Mutating a nanobody against Cas2

This site on the CRISPR-associated endoribonuclease Cas2 from Actinomycetes posed a mixed chemical problem: nonpolar side chains lay among charged residues and backbone groups, so a binder had to cover the former while satisfying the latter. Every structure here, and every verdict on binding, was computed rather than measured.

Target sequence: MADDPMWLVVMFDLPVVTKAQRRAATQYRNRLLDCGFSMVQFSVYARYRPTGGTDVPVMNAVTRGIPAGGKVRVMTVTDKQWSSMMRFSNNKEETEPETPEQLTIF

Starting nanobody (VHH) sequence: QLQLVESGGGLVQAGGSLRLSCTASGSAEGMGWFRQGPGKEREFVAYIGYLGFISYYADSVKGRFTISRDNAKNTLYLQMNSLKSEDTAVYYCAARADITDDDLVWGKGTRVTVSS

The predicted pose of the binder on its target:
């Protein structure tokens, strides 16, 4: 069980062609938000873990109830890796790192 | 407001190929193609997710059409091979800016005519 702060990063594509598919996709996304994930960018959500290790209820929320036809990829990174992430807009590197409080503003 | 502009339609012989493009004015989460043939209702053709993890096709086009997107250019593509006269339609680009949006955003369409 890792003791270092971690970020759980979830990337997904979900069907949203029909209204029923949109409803299912919204429910899945809302479940991630309810578990403490915040949107980093379209289709990419992240959750800070101040103490390491696996949070079974959170992993269940991510891996169960994926809408039919959806695909989800999950990775963990250390807080050091997260802080070292390069960010660009308009072909310029952004210099200010994101924090959990900044993400929750969304 | 998100805007979509299609291009690449035209006249093509049966068995031929055509590539449609759709340029979006900004990023959109899910994108797809619909078409409306003469005297018919608009029907689903293909869908692709933002990350490209998933794509879906109507049964009538599977194996012949390929959807793709280039997020750096905000552009959606439809490669249409082995075209049939039944593929004659106005093809519409559609997008959902955010998965929580209630309705699709539509382009104005591009006409494809397949001659037999």
């Amino acid at each position: 069980m890792a003791d270092d702060p971690m970020w759980l990063v979830v990337m997904f594509d979900l069907p949203v062609v029909t209204k029923a598919q949109r409803r299912a996709a919204t429910q899945y996304r809302n479940r991630l938000l309810d578990c403490g994930f915040s949107m980093v960018q379209f289709s990419v959500y992240a959750r800070y873990r101040p103490t390491g290790g696996t949070d079974v209820p959170v992993m269940n929320a991510v891996t169960r109830g994926i809408p039919a036809g959806g695909k989800v990829r999950v990775m963990t990174v250390t807080d050091k890796q997260w802080s070292s992430m390069m960010r660009f807009s308009n072909n310029k590197e952004e210099t200010e790192p994101e924090t959990p409080e900044q993400l929750t503003i969304f | 407001q998100l805007q979509l502009v299609e291009s690449g339609g035209g006249l093509v012989q049966a068995g031929g190929s055509l590539r449609l493009s759709c340029t979006a004015s900004g990023s959109a989460e899910g994108m797809g193609w619909f078409r409306q043939g003469p005297g018919k209702e608009r029907e689903f053709v293909a869908y692709i997710g933002y990350l490209g993890f998933i794509s879906y096709y109507a049964d009538s086009v599977k194996g012949r059409f390929t959807i793709s997107r280039d997020n750096a250019k905000n552009t959606l593509y439809l490669q249409m091979n082995s075209l049939k006269s039944e593929d004659t339609a106005v093809y519409y680009c559609a997008a959902r800016a955010d998965i929580t949006d209630d309705d699709l955003v539509w382009g104005k369409g591009t006409r494809v005519t397949v001659s037999s």

Numbering is sequential along each chain, with no antibody scheme. All mutations were in the binder, each made on the baseline, the best design at that point.

1. The first design examined p.Tyr56Leu, and predicted binding was enhanced. The tyrosine had rested against target Pro15 and hydrogen-bonded to the backbone of target Gly69. Leucine kept only the proline contact, so a compact nonpolar group may have suited this spot better, although contacts elsewhere also shifted. Leu56 entered the baseline.

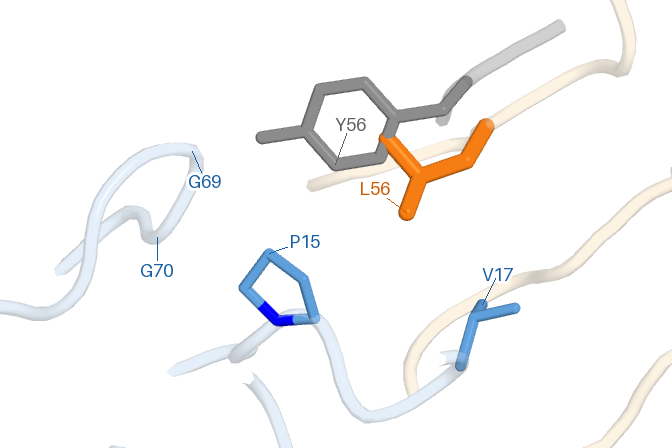
The p.Tyr56Leu site, with the old side chain gray, the new one orange, and target Pro15, Val17, Gly69 and Gly70 blue. Only one of the repeated predictions is pictured each time, with dashes for its possible hydrogen bonds; some don't hold up in repeat predictions, and the text doesn't count them.

2. With p.Ile54Thr, predicted binding went down sharply. Isoleucine had fitted against target Asp13, Leu14, Pro15 and Lys71, whereas threonine only grazed Asp13, Gly69 and Lys71. Binder Leu51 and Phe53 also lost target Phe12, suggesting that the smaller, polar side chain unsettled its neighbours.

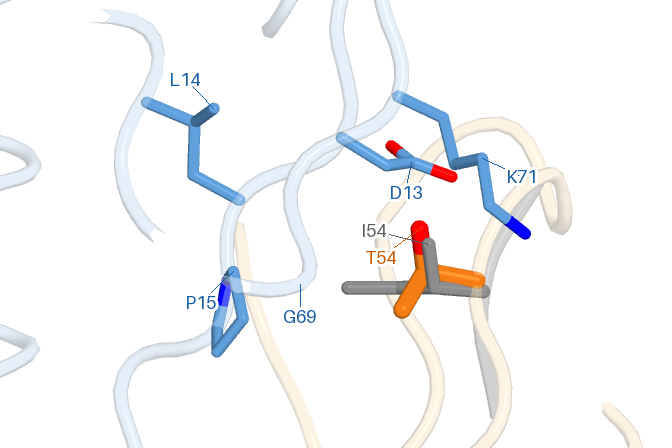
The p.Ile54Thr site with target Asp13, Leu14, Pro15, Gly69 and Lys71.

3. With p.Ser27Trp installed, the nanobody was predicted to be an inferior binder. Tryptophan kept serine's contact with target Phe42 and added Gln41. Other contacts formed too, but binder Glu29 lost its hydrogen bond to the target Ser43 backbone, and binder Leu56 left target Pro15. Accommodating the ring may have disturbed the wider fit.

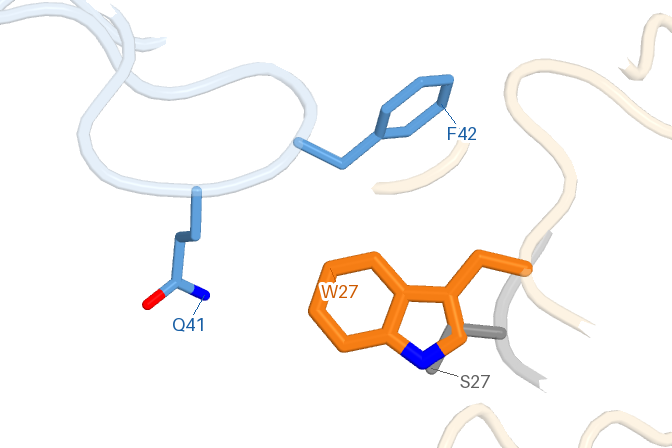
The p.Ser27Trp site with target Gln41 and Phe42.

4. Judged against the baseline, p.Tyr47Glu conferred diminished predicted binding. Tyrosine had covered target Val16 and Val17 and hydrogen-bonded to the Leu14 backbone. Glutamate touched target Pro15 and Val17 and bonded to the Val16 backbone instead. A carboxylate is costly to strip of water, and was probably a poor cover for this nonpolar loop.

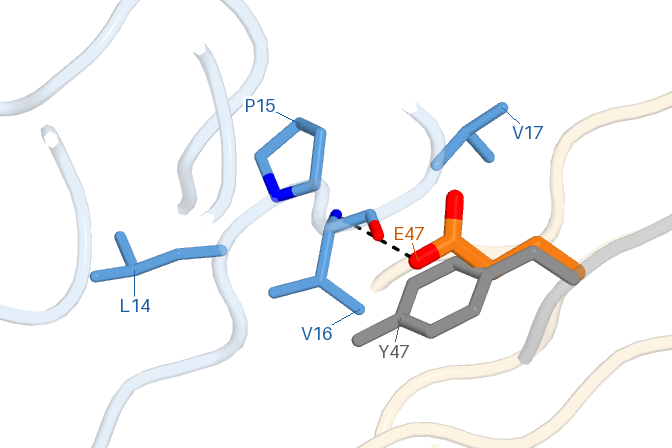
The p.Tyr47Glu site with target Leu14, Pro15, Val16 and Val17.

5. The mutation p.Ile54Arg left the modelled hold on the target far looser. The nanobody adopted a different pose, with arginine against target Leu33 and salt-bridged to Asp34. The long, charged side chain presumably could not occupy isoleucine's niche between target Pro15 and Lys71.

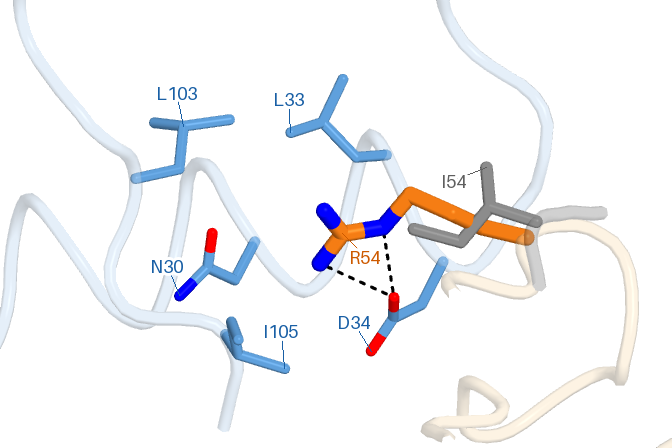
The p.Ile54Arg site, with the baseline laid onto the variant's pose, and target Asn30, Leu33 and Asp34.

6. This design tested p.Phe53Ser, which diminished computed binding. The phenyl ring had spanned target Met11, Phe12, Asp13, Lys71 and Arg73. Serine kept the backbone hydrogen bond to target Asp13 and added bonds to Asp13 and Lys71, but these apparently could not replace broad aromatic packing.

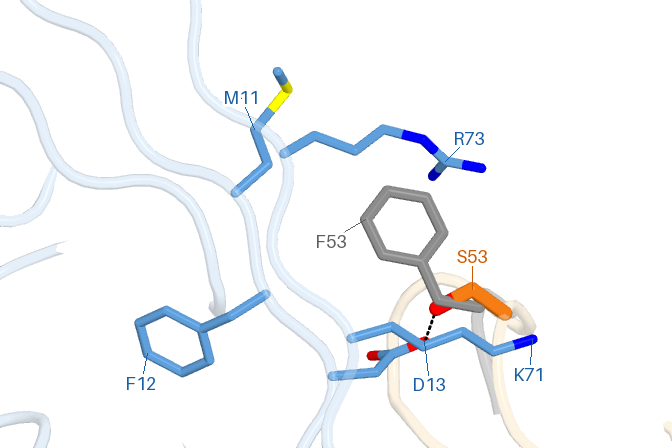
The p.Phe53Ser site with target Met11, Phe12, Asp13, Lys71 and Arg73.

7. For p.Tyr50Gly, predicted binding fell. The backbone hydrogen bond to target Asp13 survived, but the ring's contact with target Phe42 vanished. Lost aromatic packing was a likely cause, perhaps compounded by glycine's flexibility.

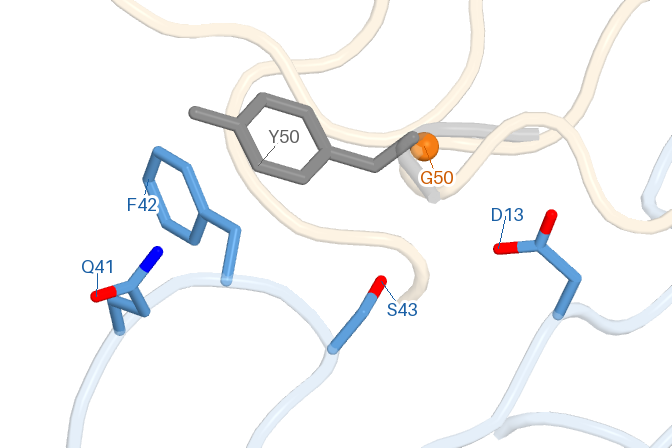
The p.Tyr50Gly site with target Asp13, Gln41, Phe42 and Ser43.

8. Carrying p.Ser27Tyr, the nanobody was expected to be a poorer binder. Tyrosine touched target Phe42, as serine had, while binder Glu29 lost Phe42 and its hydrogen bonds to target Ser43. As with tryptophan, a large ring seemed to disturb its neighbour, and new contacts with target Arg22, Thr26 and Arg29 did not compensate.

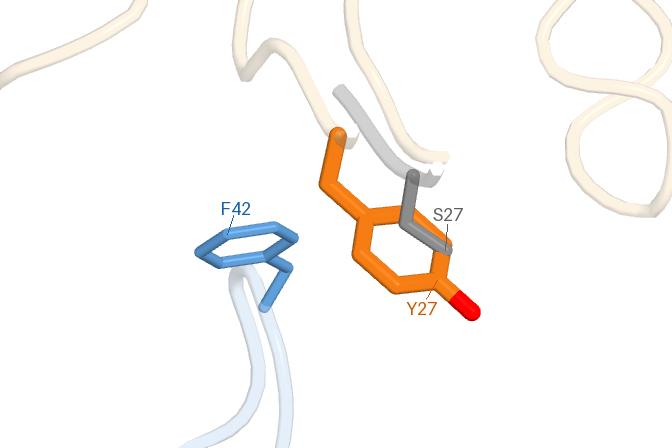
The p.Ser27Tyr site with target Phe42.

9. Relative to the baseline, p.Gly30Phe conferred improved predicted binding. Glycine had made no lasting contact, whereas phenylalanine reached target Val16, plausibly burying more nonpolar surface. Binder Glu29 lost its hydrogen bonds to target Ser43 here too, so their loss alone was unlikely to explain the earlier setbacks. Phe30 joined Leu56 in the baseline.

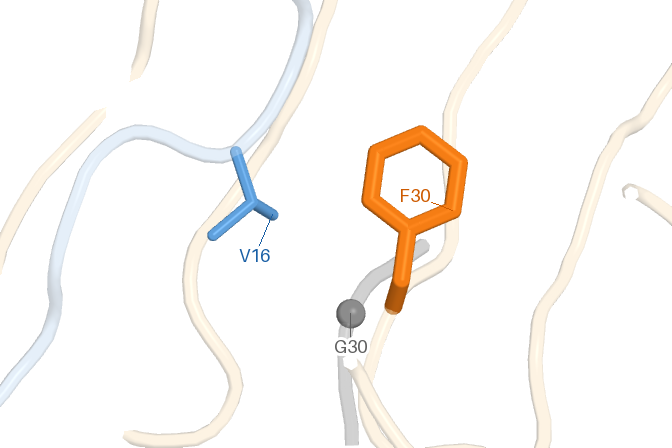
The p.Gly30Phe site with target Val16.

10. The mutation p.Ile54Val left the predicted hold looser. Valine, shorter by one carbon, retained target Asp13 and Lys71 but no longer reached Leu14 or Pro15. Nonpolar character alone seemed insufficient without isoleucine's reach.

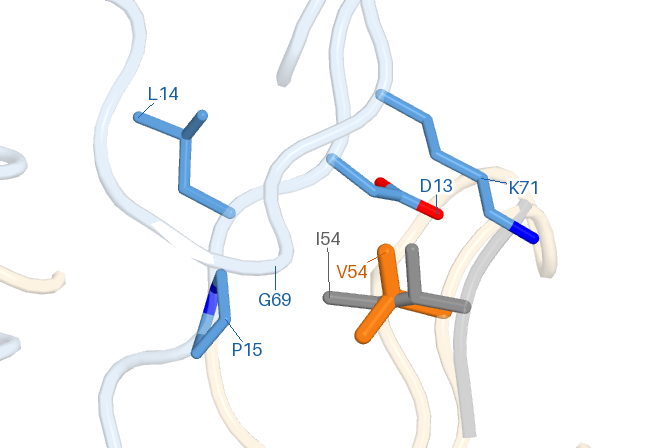
The p.Ile54Val site with target Asp13, Leu14, Pro15, Gly69 and Lys71.

11. Here p.Phe53Lys was examined, and modelled binding was diminished. Lysine lay along target Asp13 and Arg73 and gained a backbone hydrogen bond to Lys71, but gave up Met11 and Phe12. Lost ring packing probably mattered, as with serine, and placing a positive charge beside target Arg73 may have added a penalty.

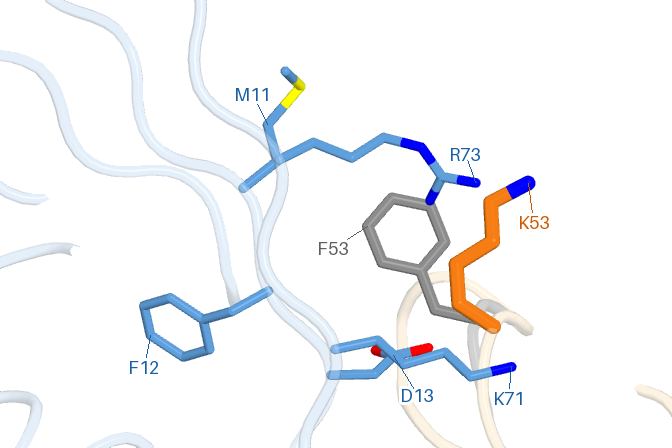
The p.Phe53Lys site with target Met11, Phe12, Asp13, Lys71 and Arg73.

12. With p.Glu29Asp, predicted binding stayed about level. Either acid touched target Phe42, and the hydrogen bonds to target Ser43 were already absent, so shortening the side chain apparently cost little. The baseline kept Glu29.

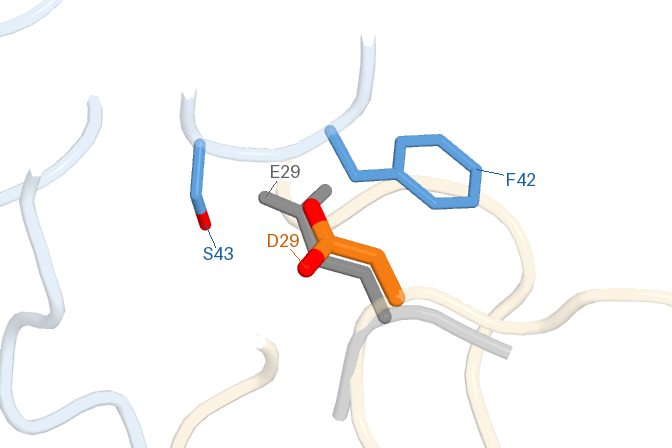
The p.Glu29Asp site with target Phe42 and Ser43.

13. With p.Leu56Tyr restoring the starting residue, the nanobody was predicted to be an inferior binder. Leucine had leaned on target Pro15, but the returning tyrosine found no stable partner. This supported the preference for leucine, now with binder Phe30 present.

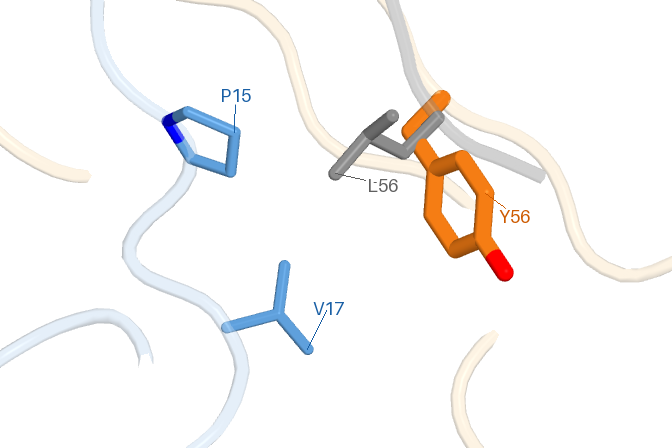
The p.Leu56Tyr site with target Pro15 and Val17.

14. Judged against the baseline, p.Gly49Tyr and p.Asp98Trp together conferred greatly diminished predicted binding. Binder Gly49 had only brushed target Asp13, while binder Asp98 had formed a salt bridge with target Arg29. The variant could not be placed reliably, leaving no new contacts to interpret. Crowding was conceivable, but neither mutation could be singled out.

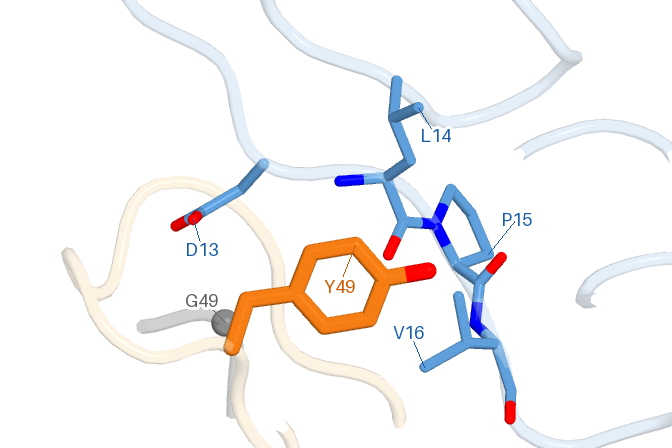
The p.Gly49Tyr site, with the variant laid onto the baseline's pose, and target Asp13, Leu14, Pro15 and Val16.

15. The mutation p.Phe30Arg loosened the computed hold. Arginine still touched target Val16, but a charged group was presumably a poorer partner for valine than a phenyl ring. Binder Asp98 also lost its salt bridge to target Arg29, and binder Ile99 left target Val16.

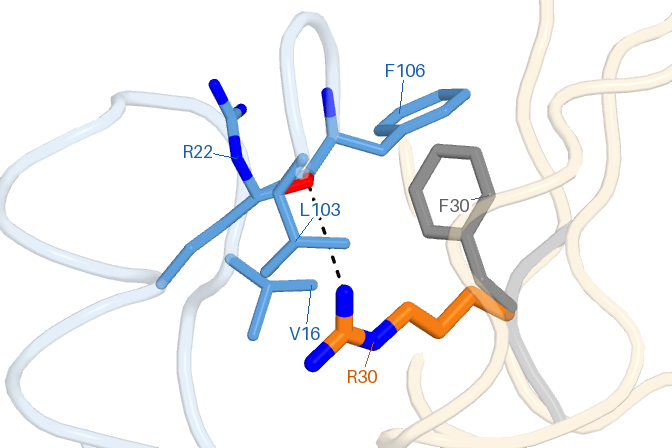
The p.Phe30Arg site, with the baseline laid onto the variant's pose, and target Val16, Arg22, Leu103 and Phe106.

16. This design combined p.Phe53Trp and p.Leu104Asp, and predicted binding was enhanced. Tryptophan preserved phenylalanine's contacts and added a backbone hydrogen bond to target Lys71. Aspartate formed a salt bridge with target Arg22, where leucine had made no persistent contact. Meanwhile, binder Asp98 traded target Arg29 for Phe42. Either mutation, or both, could have supplied the gain, and both were kept.

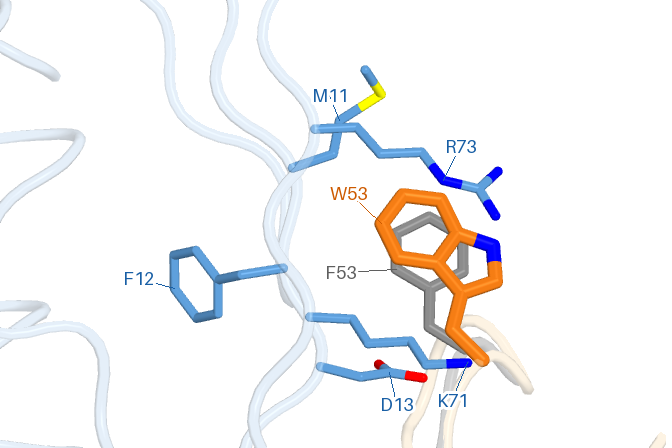
The p.Phe53Trp site with target Met11, Phe12, Asp13, Lys71 and Arg73.

Design 16 was the best overall, carrying p.Gly30Phe, p.Phe53Trp, p.Tyr56Leu and p.Leu104Asp. It was predicted to bind far better than the starting nanobody, and its interface was modelled with confidence.

Final sequence: QLQLVESGGGLVQAGGSLRLSCTASGSAEFMGWFRQGPGKEREFVAYIGYLGWISLYADSVKGRFTISRDNAKNTLYLQMNSLKSEDTAVYYCAARADITDDDDVWGKGTRVTVSS

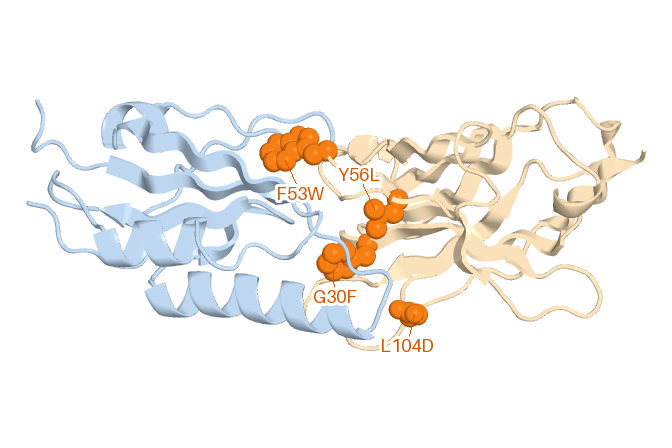
The whole final complex, with the target pale blue, the binder pale orange and side chains differing from the start as orange spheres.

The predictions favored an interface built around binder residues 50 to 54. The backbone of residues 50 to 53 hydrogen-bonded to target Asp13, while the side chains covered the surrounding surface. Tyrosine was preferred to glycine at 50, beside target Phe42, and a large aromatic suited 53, across target Met11, Phe12, Lys71 and Arg73. At 54, isoleucine outperformed every shorter, polar or charged replacement tried.

Around that core, the predictions favored covering the target's Pro15 to Val17 loop with aromatic or nonpolar groups: binder Phe30, Tyr47 and Leu56. An acid at binder position 104, facing target Arg22, may have helped but was never tested alone, and either acid served at 29. The predictions argued against large rings at binder position 27, paired bulky residues at 49 and 98, and exchanging close nonpolar packing for extra hydrogen bonds or charges.